Mutating a minibinder against a DUF2384 domain-containing protein

The target, a DUF2384 domain-containing protein from Rhodanobacteraceae: MNAIEEGVLSMHNSESFKHMGARLEELHAAREQAAFAAFSMLEERWNEFSDMLIIGLGDRTRAVWWMCTRQRSLEGKNAYQVIADGEQDRLWDVVEDLCGTQEC

The starting binder, 89 residues long: NNLSNLSPSERRRILTRAIIDTLKFFYKTGQLDEEEAEEALELAEIKAEEQEPVTIEEAAAVLLETFEEIGVEVDPEGVYMFLYEFAKA

Predicted complex (target, then binder):
């Protein structure tokens, strides 16, 4: 492969990765916005649970990300998936354990 | 804290602490049991010293390699997000 072809391939790859990088940043921002919006909806629809979670984790932003993260205690699902599966009572029990011995 | 405004030495210090805080959080929330947490803390400190992470991505790699080596499954996005939150503190 001659130097001219290598230069063209290098320039093409640089522009392609620059575009992919910008796209990934857009997707990251959209995921963050969706995570906070979903938690706001959770707070409106199930305030007792969201309050318990915030208290247990010590911070609202931690609770936002905990809800979106796959959890060993939820058998590899995130909390929104557990709710979607109709297993809200199990989710409540897991978070109650996370908060220690407090009765709810 | 904006990491981009800090020296590499300061970033390395902050990120190493964030790695430890993330592991402690995972223990408190049930992602790690006591033995796994002890192993992860020890291994992650060694890896952080060797790799000297100065970006969130490099620090996340330390954690993910640690979990891989001790055989613990984790959500990589969760590792990144909690690490980022602790690095801001």
């Amino acid at each position: 492969m001659n130097a001219i072809e290598e230069g063209v391939l290098s320039m093409h790859n640089s522009e392609s990765f620059k575009h992919m990088g910008a796209r990934l940043e857009e997707l990251h921002a959209a995921r963050e916005q969706a995570a906070f919006a979903a938690f706001s909806m959770l707070e409106e629809r199930w305030n007792e649970f969201s309050d318990m979670l915030i208290i247990g984790l010590g911070d609202r932003t931690r609770a936002v990300w905990w809800m979106c993260t796959r959890q060993r205690s939820l058998e590899g699902k995130n909390a929104y998936q557990v709710i979607a599966d109709g297993e809200q009572d199990r989710l409540w029990d897991v978070v109650e354990d996370l908060c220690g011995t407090q009765e709810c | 804290n904006n990491l981009s405004n800090l020296s590499p030495s300061e970033r390395r210090r902050i990120l190493t602490r964030a790695i430890i805080d993330t592991l402690k959080f995972f223990y408190k929330t049930g992602q790690l049991d006591e033995e796994e947490a002890e192993e992860a803390l020890e291994l992650a400190e060694i890896k952080a010293e060797e790799q000297e992470p100065v970006t969130i991505e490099e620090a996340a790699a330390v954690l993910l390699e640690t979990f891989e080596e001790i055989g613990v499954e984790v959500d990589p996005e969760g590792v990144y997000m909690f690490l980022y939150e602790f690095a801001k503190a």

The site centred on a helical stretch of the target carrying T61, R62, W65 and W66, and on the following loop, T69 to S73. The binder laid its fourth helix against the helical stretch, while its Q31, E36 and D75 engaged the loop. Binding was never measured; all structures and effects described here are computed predictions. Each design was made from the best one so far, the incumbent, and compared with it.

The first design was V74L+F82I. Binder V74 only grazed target R70, whereas F82 lay against target R62, W65 and W66. The modelled interaction became much weaker, and the binder could not be placed reliably. Isoleucine may be a poor substitute for a flat ring among tryptophans, though V74L could share the blame.

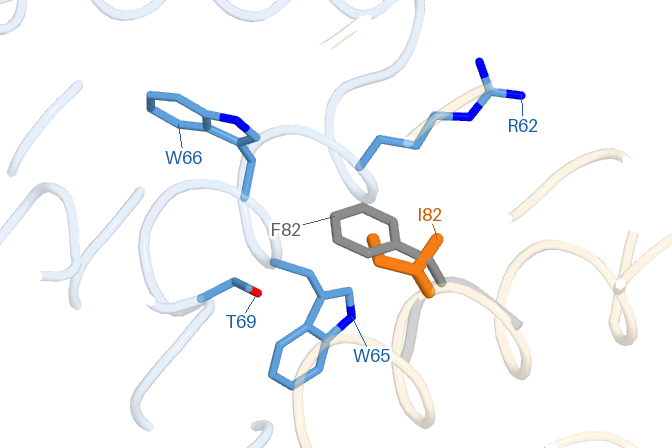
F82I beside target R62, W65 and W66, with the old side chain gray, the new one orange and target residues blue. Each close-up shows one of several predicted models, with close polar atoms joined by dashes; some don't hold up in repeat predictions, and the text doesn't count them.

M81F+E85M changed the fourth helix, where M81 touched target W65 and E85 rested on target T61, near the negative charge of target D59. The modelled interaction strengthened, making this the incumbent. F81 reached target R31 as well as W65, and M85 covered target T61 and R62. Removing a charge repulsion and adding nonpolar contact could both have helped.

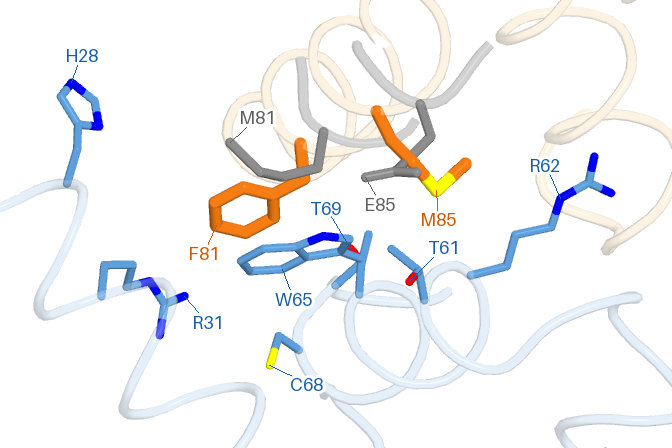
M81F+E85M with target R31, T61, R62 and W65.

F81M+L83A restored the methionine where F81 met target R31 and W65, and shortened L83, which had no lasting target contact. The modelled interaction held about level, and the incumbent stayed. M81 touched only W65. The ring thus seemed dispensable, pointing to E85M as the source of the earlier gain, although L83A clouds the comparison.

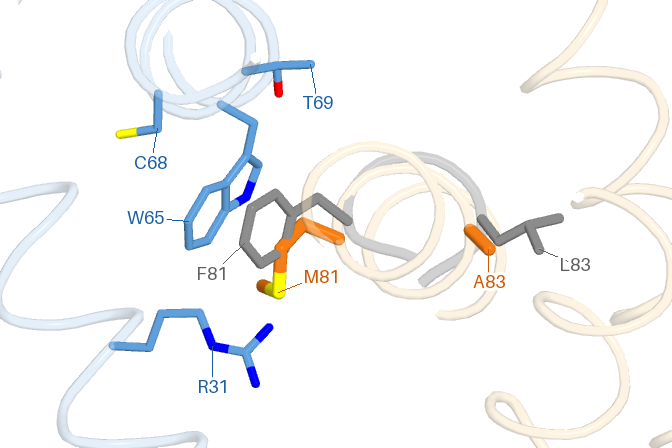
F81M+L83A with target R31 and W65.

Next came Q31K+F86V. Binder Q31 hydrogen-bonded to target Q71 and the backbone of R70 and R72, and F86 leaned on target R62. A much weaker modelled interaction followed, with no dependable placement of the binder. Lysine would bring positive charge to an arginine-rich loop, and valine might fall short of R62.

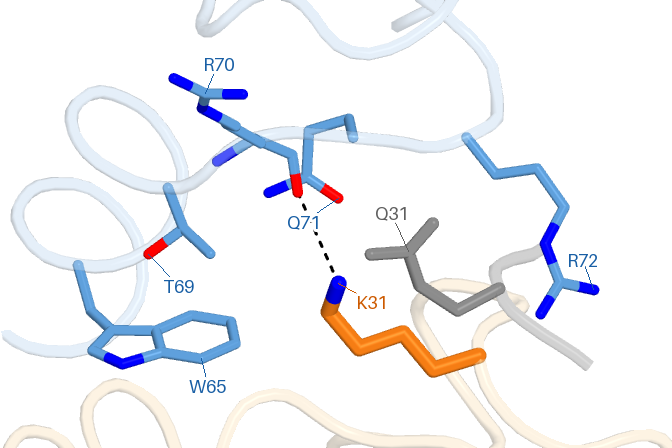
Q31K at the target loop, including R70, Q71 and R72.

In Y80P+M85L, the tyrosine being replaced touched target H28 and the methionine touched target T61 and R62. The modelled interaction weakened sharply. L85 kept those neighbours, but P80 was out of contact and binder F82 lost target W66. Proline is the likelier culprit, since it cannot donate the backbone hydrogen bond a helix needs.

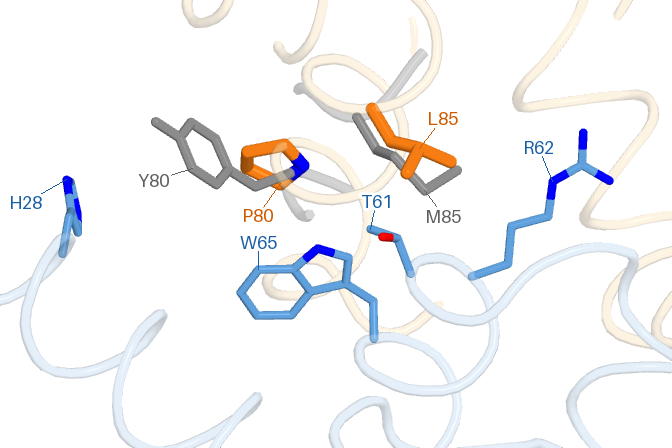
Y80P+M85L with target H28, T61, R62 and W65.

E77W+F82H replaced a glutamate paired with target R31 and the ring lying on target W65 and W66. This made the modelled interaction far weaker. W77 lay against target R31 and C68, H82 hydrogen-bonded to target R62, and binder Q31 lost part of its hold on the loop. The new contacts apparently did not repay the lost salt bridge and aromatic packing.

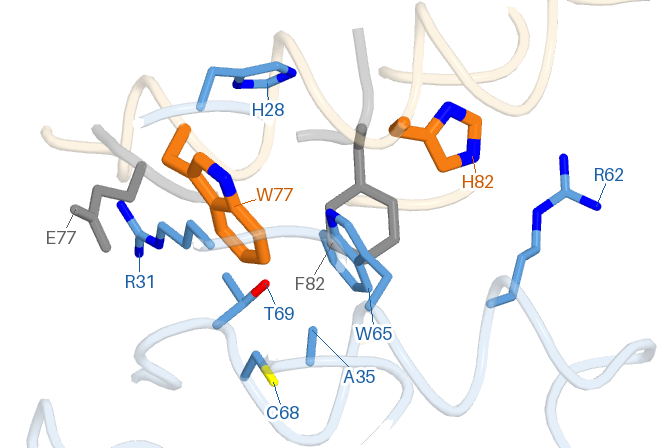
E77W+F82H with target R31, R62, W65 and C68.

F81E was a single mutation of the phenylalanine touching target R31 and W65. The modelled interaction grew stronger, and the design became the incumbent. E81 still lay along W65, but now formed a salt bridge with R31, which binder E77 gave up, and a hydrogen bond to target H28. Glutamate probably suited this spot by offering methylenes to the tryptophan and a carboxylate to the polar residues beyond.

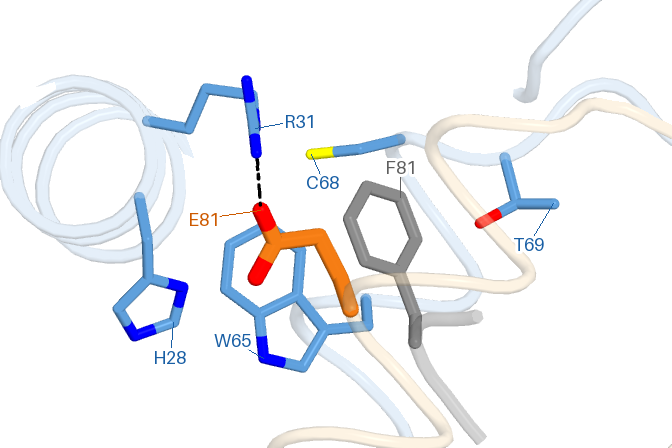
F81E with target H28, R31 and W65.

Q31E+E81M altered both the glutamine bonded to the backbone of target R70 and R72 and the glutamate engaging target H28, R31 and W65. The modelled interaction was much weaker. Binder E31 kept the R72 backbone bond but not the one to R70, perhaps because a carboxylate cannot donate hydrogen bonds as an amide does. M81 touched H28 and W65 without any polar bonding.

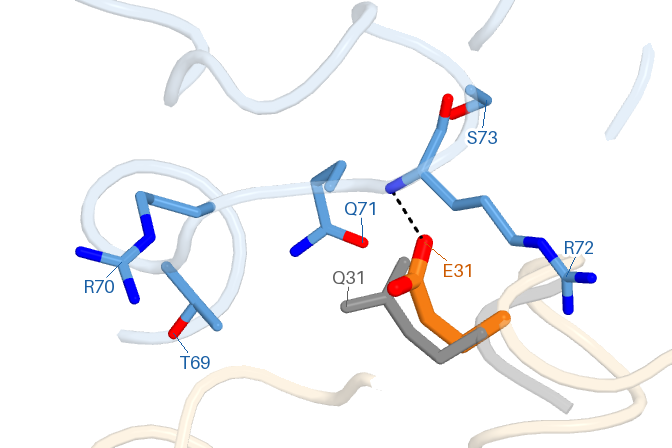
Q31E with target R70, Q71 and R72.

E36Y+D75W replaced acidic residues: E36 paired with target R72, while D75 touched target T69 and bound R70 through both charge and backbone. The result was a weaker modelled interaction. Y36 made no persistent contact, and W75 spread over target R70, Q71, R72 and G76. Binder D33 and E77 picked up the arginines, but the original polar pairings seem to have fitted better.

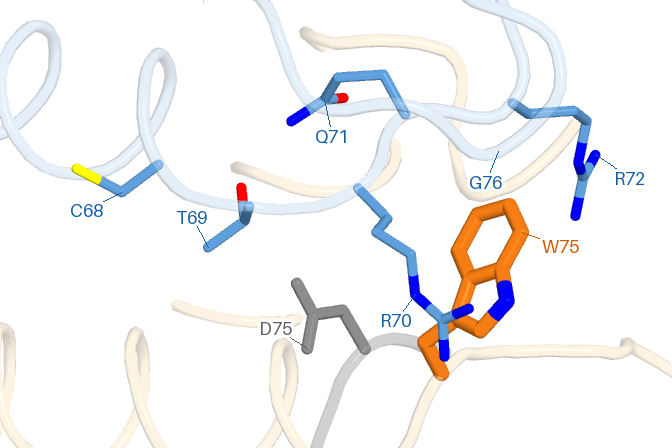
D75W with target R70, Q71, R72 and G76.

M85P changed only the methionine on target T61 and R62. The modelled interaction became far weaker. P85 did not engage the target, and binder D75 also lost target T69 and its bond to the R70 backbone. Proline probably distorted the helix besides removing a useful side chain.

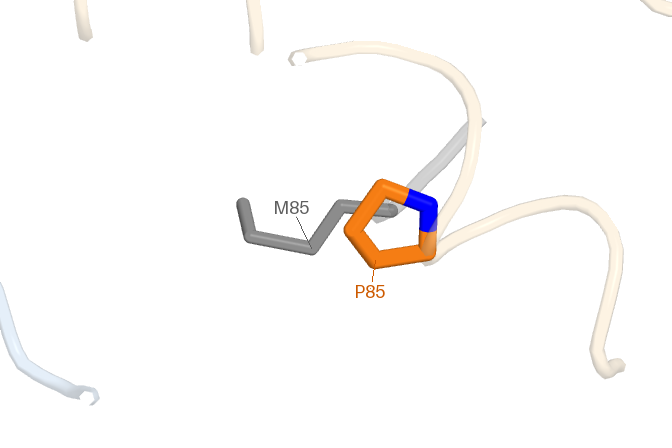
M85P, with the old binder laid onto the new pose and no target residue close enough to draw.

D75M+Y80K exchanged the aspartate holding target T69 and R70, and a tyrosine that now just brushed target H28 and R31. The modelled interaction weakened greatly. Neither new side chain kept a target contact, and although binder E77 took over R70, E81 lost target H28. Losing the aspartate's anchorage is a plausible cause, though lysine near R31 may also have hurt.

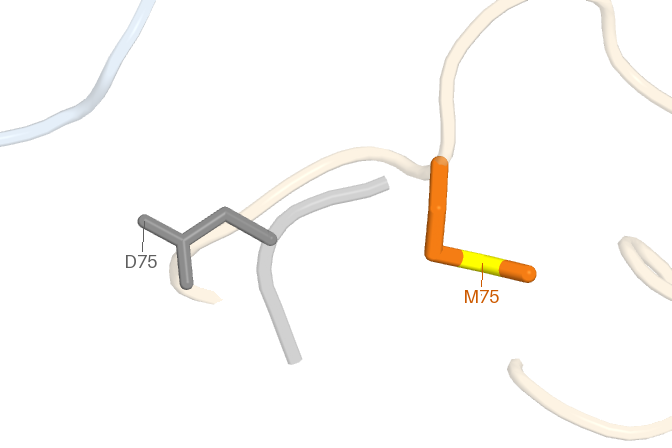
D75M, with the old binder laid onto the new pose and no target residue near enough to show.

D75N+F82L made conservative changes to the aspartate on target T69 and R70 and the ring on target R62, W65 and W66. The modelled interaction came out much weaker. N75 only skimmed R70, and L82 hardly reached W65 and T69. Charge at the one position and aromatic shape at the other may both matter, but this pair cannot separate them.

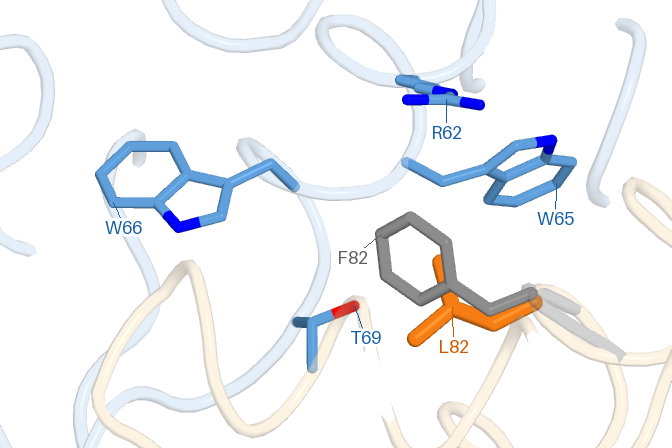
F82L with target R62, W65, W66 and T69.

Q51E added a charge in the second helix, where the glutamine had no regular contact with the target. The modelled interaction was essentially unchanged, so the incumbent remained. E51 likewise stayed clear of the target, which presumably explains the indifference.

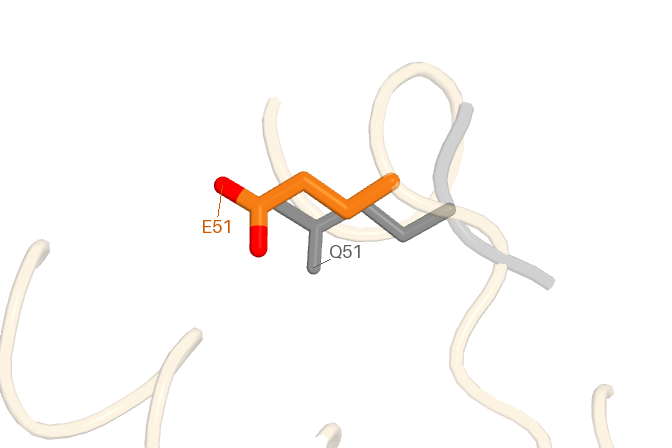
Q51E, with no target residue close enough to draw.

E81I+M85K replaced the glutamate at target H28, R31 and W65 and the methionine at target T61 and R62. The modelled interaction turned far weaker. I81 touched target W65 and T69, while K85 left its predecessor's partners for W65 and a salt bridge with target E32. Binder D75 also loosened from the loop, suggesting that the new ion pair came with a poorer overall fit.

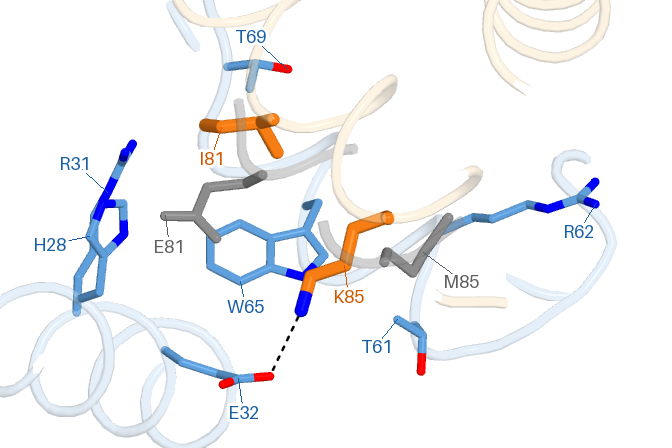
E81I+M85K with target E32, W65 and T69.

T29I+E81F mutated a threonine touching target W66 and L98, along with the glutamate bonded to target H28 and R31. The modelled interaction was greatly weakened. I29 kept only L98, F81 lay on R31 and W65, and binder Q31 lost the target R70 backbone. Phenylalanine had already proved less favourable than glutamate here, and isoleucine may have added to the cost.

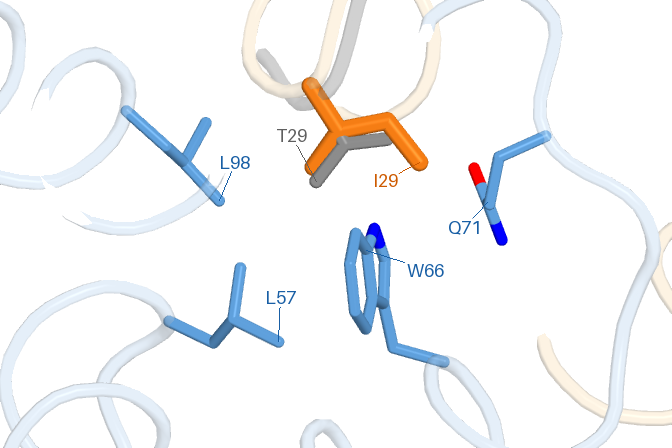
T29I with target L57, W66 and L98.

E36D+Y84F shortened the glutamate paired with target R72 and removed the hydroxyl from a tyrosine that bonded to target E25 and rested on H28. The modelled interaction got weaker. D36 no longer reached the target, and F84 retained only H28. Either lost polar link could account for this.

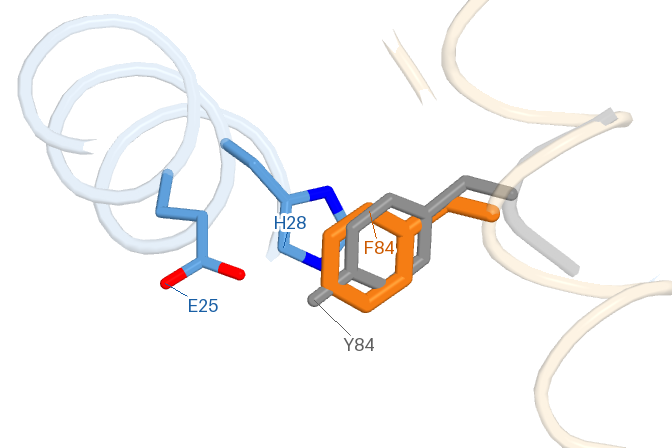
Y84F with target E25 and H28.

A60F+L64M lay in the third helix, where neither old residue had any sustained target contact. The modelled interaction became stronger, and this design took over as incumbent. F60 settled against target F17, M20, G21 and L24, and M64 joined it on F17. Binder E57 and A61 also came into contact. The pair apparently extended the interface over a hydrophobic patch, where glycine leaves room for a large ring.

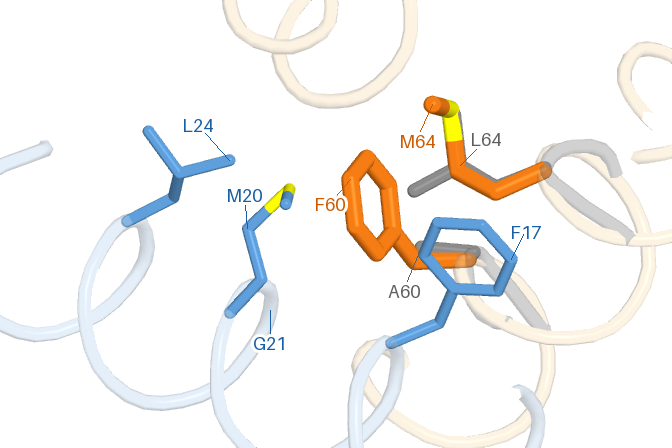
A60F+L64M with target F17, M20, G21 and L24, the old binder laid onto the new pose.

E57Q+E77V neutralised binder E57, which touched target G21 near the negative E25, and binder E77, now resting on target L24. There was little change in the modelled interaction, and the incumbent was kept. Q57 touched target G21 and A22, and V77 touched target R31. Any relief of repulsion may have been offset as binder E68 lost its hydrogen bond to target N13.

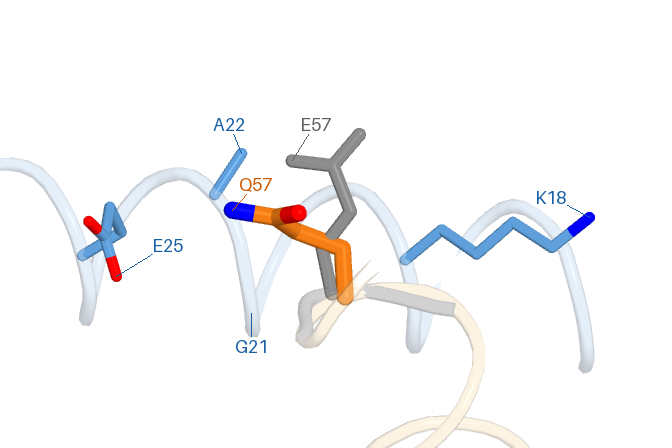
E57Q with target G21, A22 and E25.

V72L+E81Q changed a binder valine that grazed target R72 and the glutamate engaging target H28, R31 and W65. The modelled interaction weakened. L72 remained marginal, while Q81 kept H28 and W65 but gave up the salt bridge, which passed to binder E77. This suggests that the charge at position 81 mattered beyond its hydrogen bond.

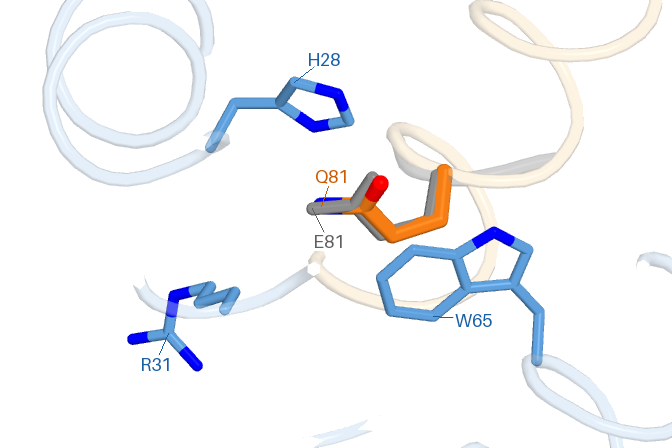
E81Q with target H28, R31 and W65.

The best design overall carried A60F+L64M+M81E+E85M. Its modelled interaction was far stronger than that of the start, and its interface was predicted with confidence.

Its sequence: NNLSNLSPSERRRILTRAIIDTLKFFYKTGQLDEEEAEEALELAEIKAEEQEPVTIEEAFAVLMETFEEIGVEVDPEGVYEFLYMFAKA

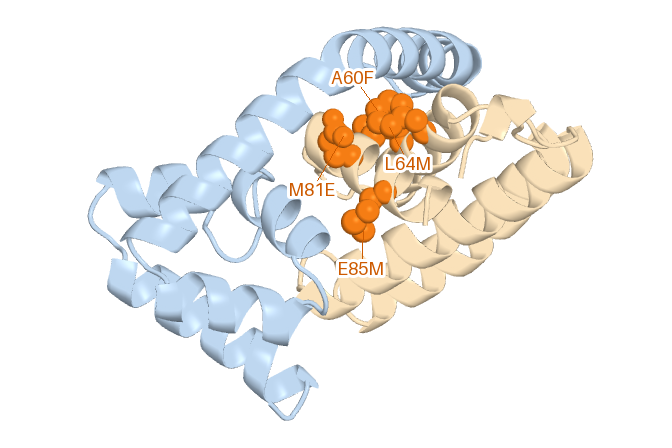
The final complex, target pale blue and binder pale orange, with side chains that differ from the start as orange spheres.

For this target, the predictions favour hydrophobic packing flanked by well-placed polar groups. On the binder's fourth helix, that means phenylalanine at 82 against target R62, W65 and W66, methionine at 85 over target T61 and R62, and glutamate at 81 reaching target H28 and R31. On the third helix, they favour large nonpolar residues, F60 together with M64, on the patch around target F17. At the target's R70 to R72 loop, they favour keeping the binder's Q31 amide, D75 carboxylate and full-length E36. Evidence for those three and for F82 came only from paired mutations, so their individual weights remain uncertain.

The predictions argue against proline in the fourth helix, removing the charge at binder position 81, and trading the loop's polar partners for bulky or positive side chains. Extra contacts alone did not ensure a stronger modelled interaction; the gains came where new side chains suited their neighbours and the main anchors stayed in place.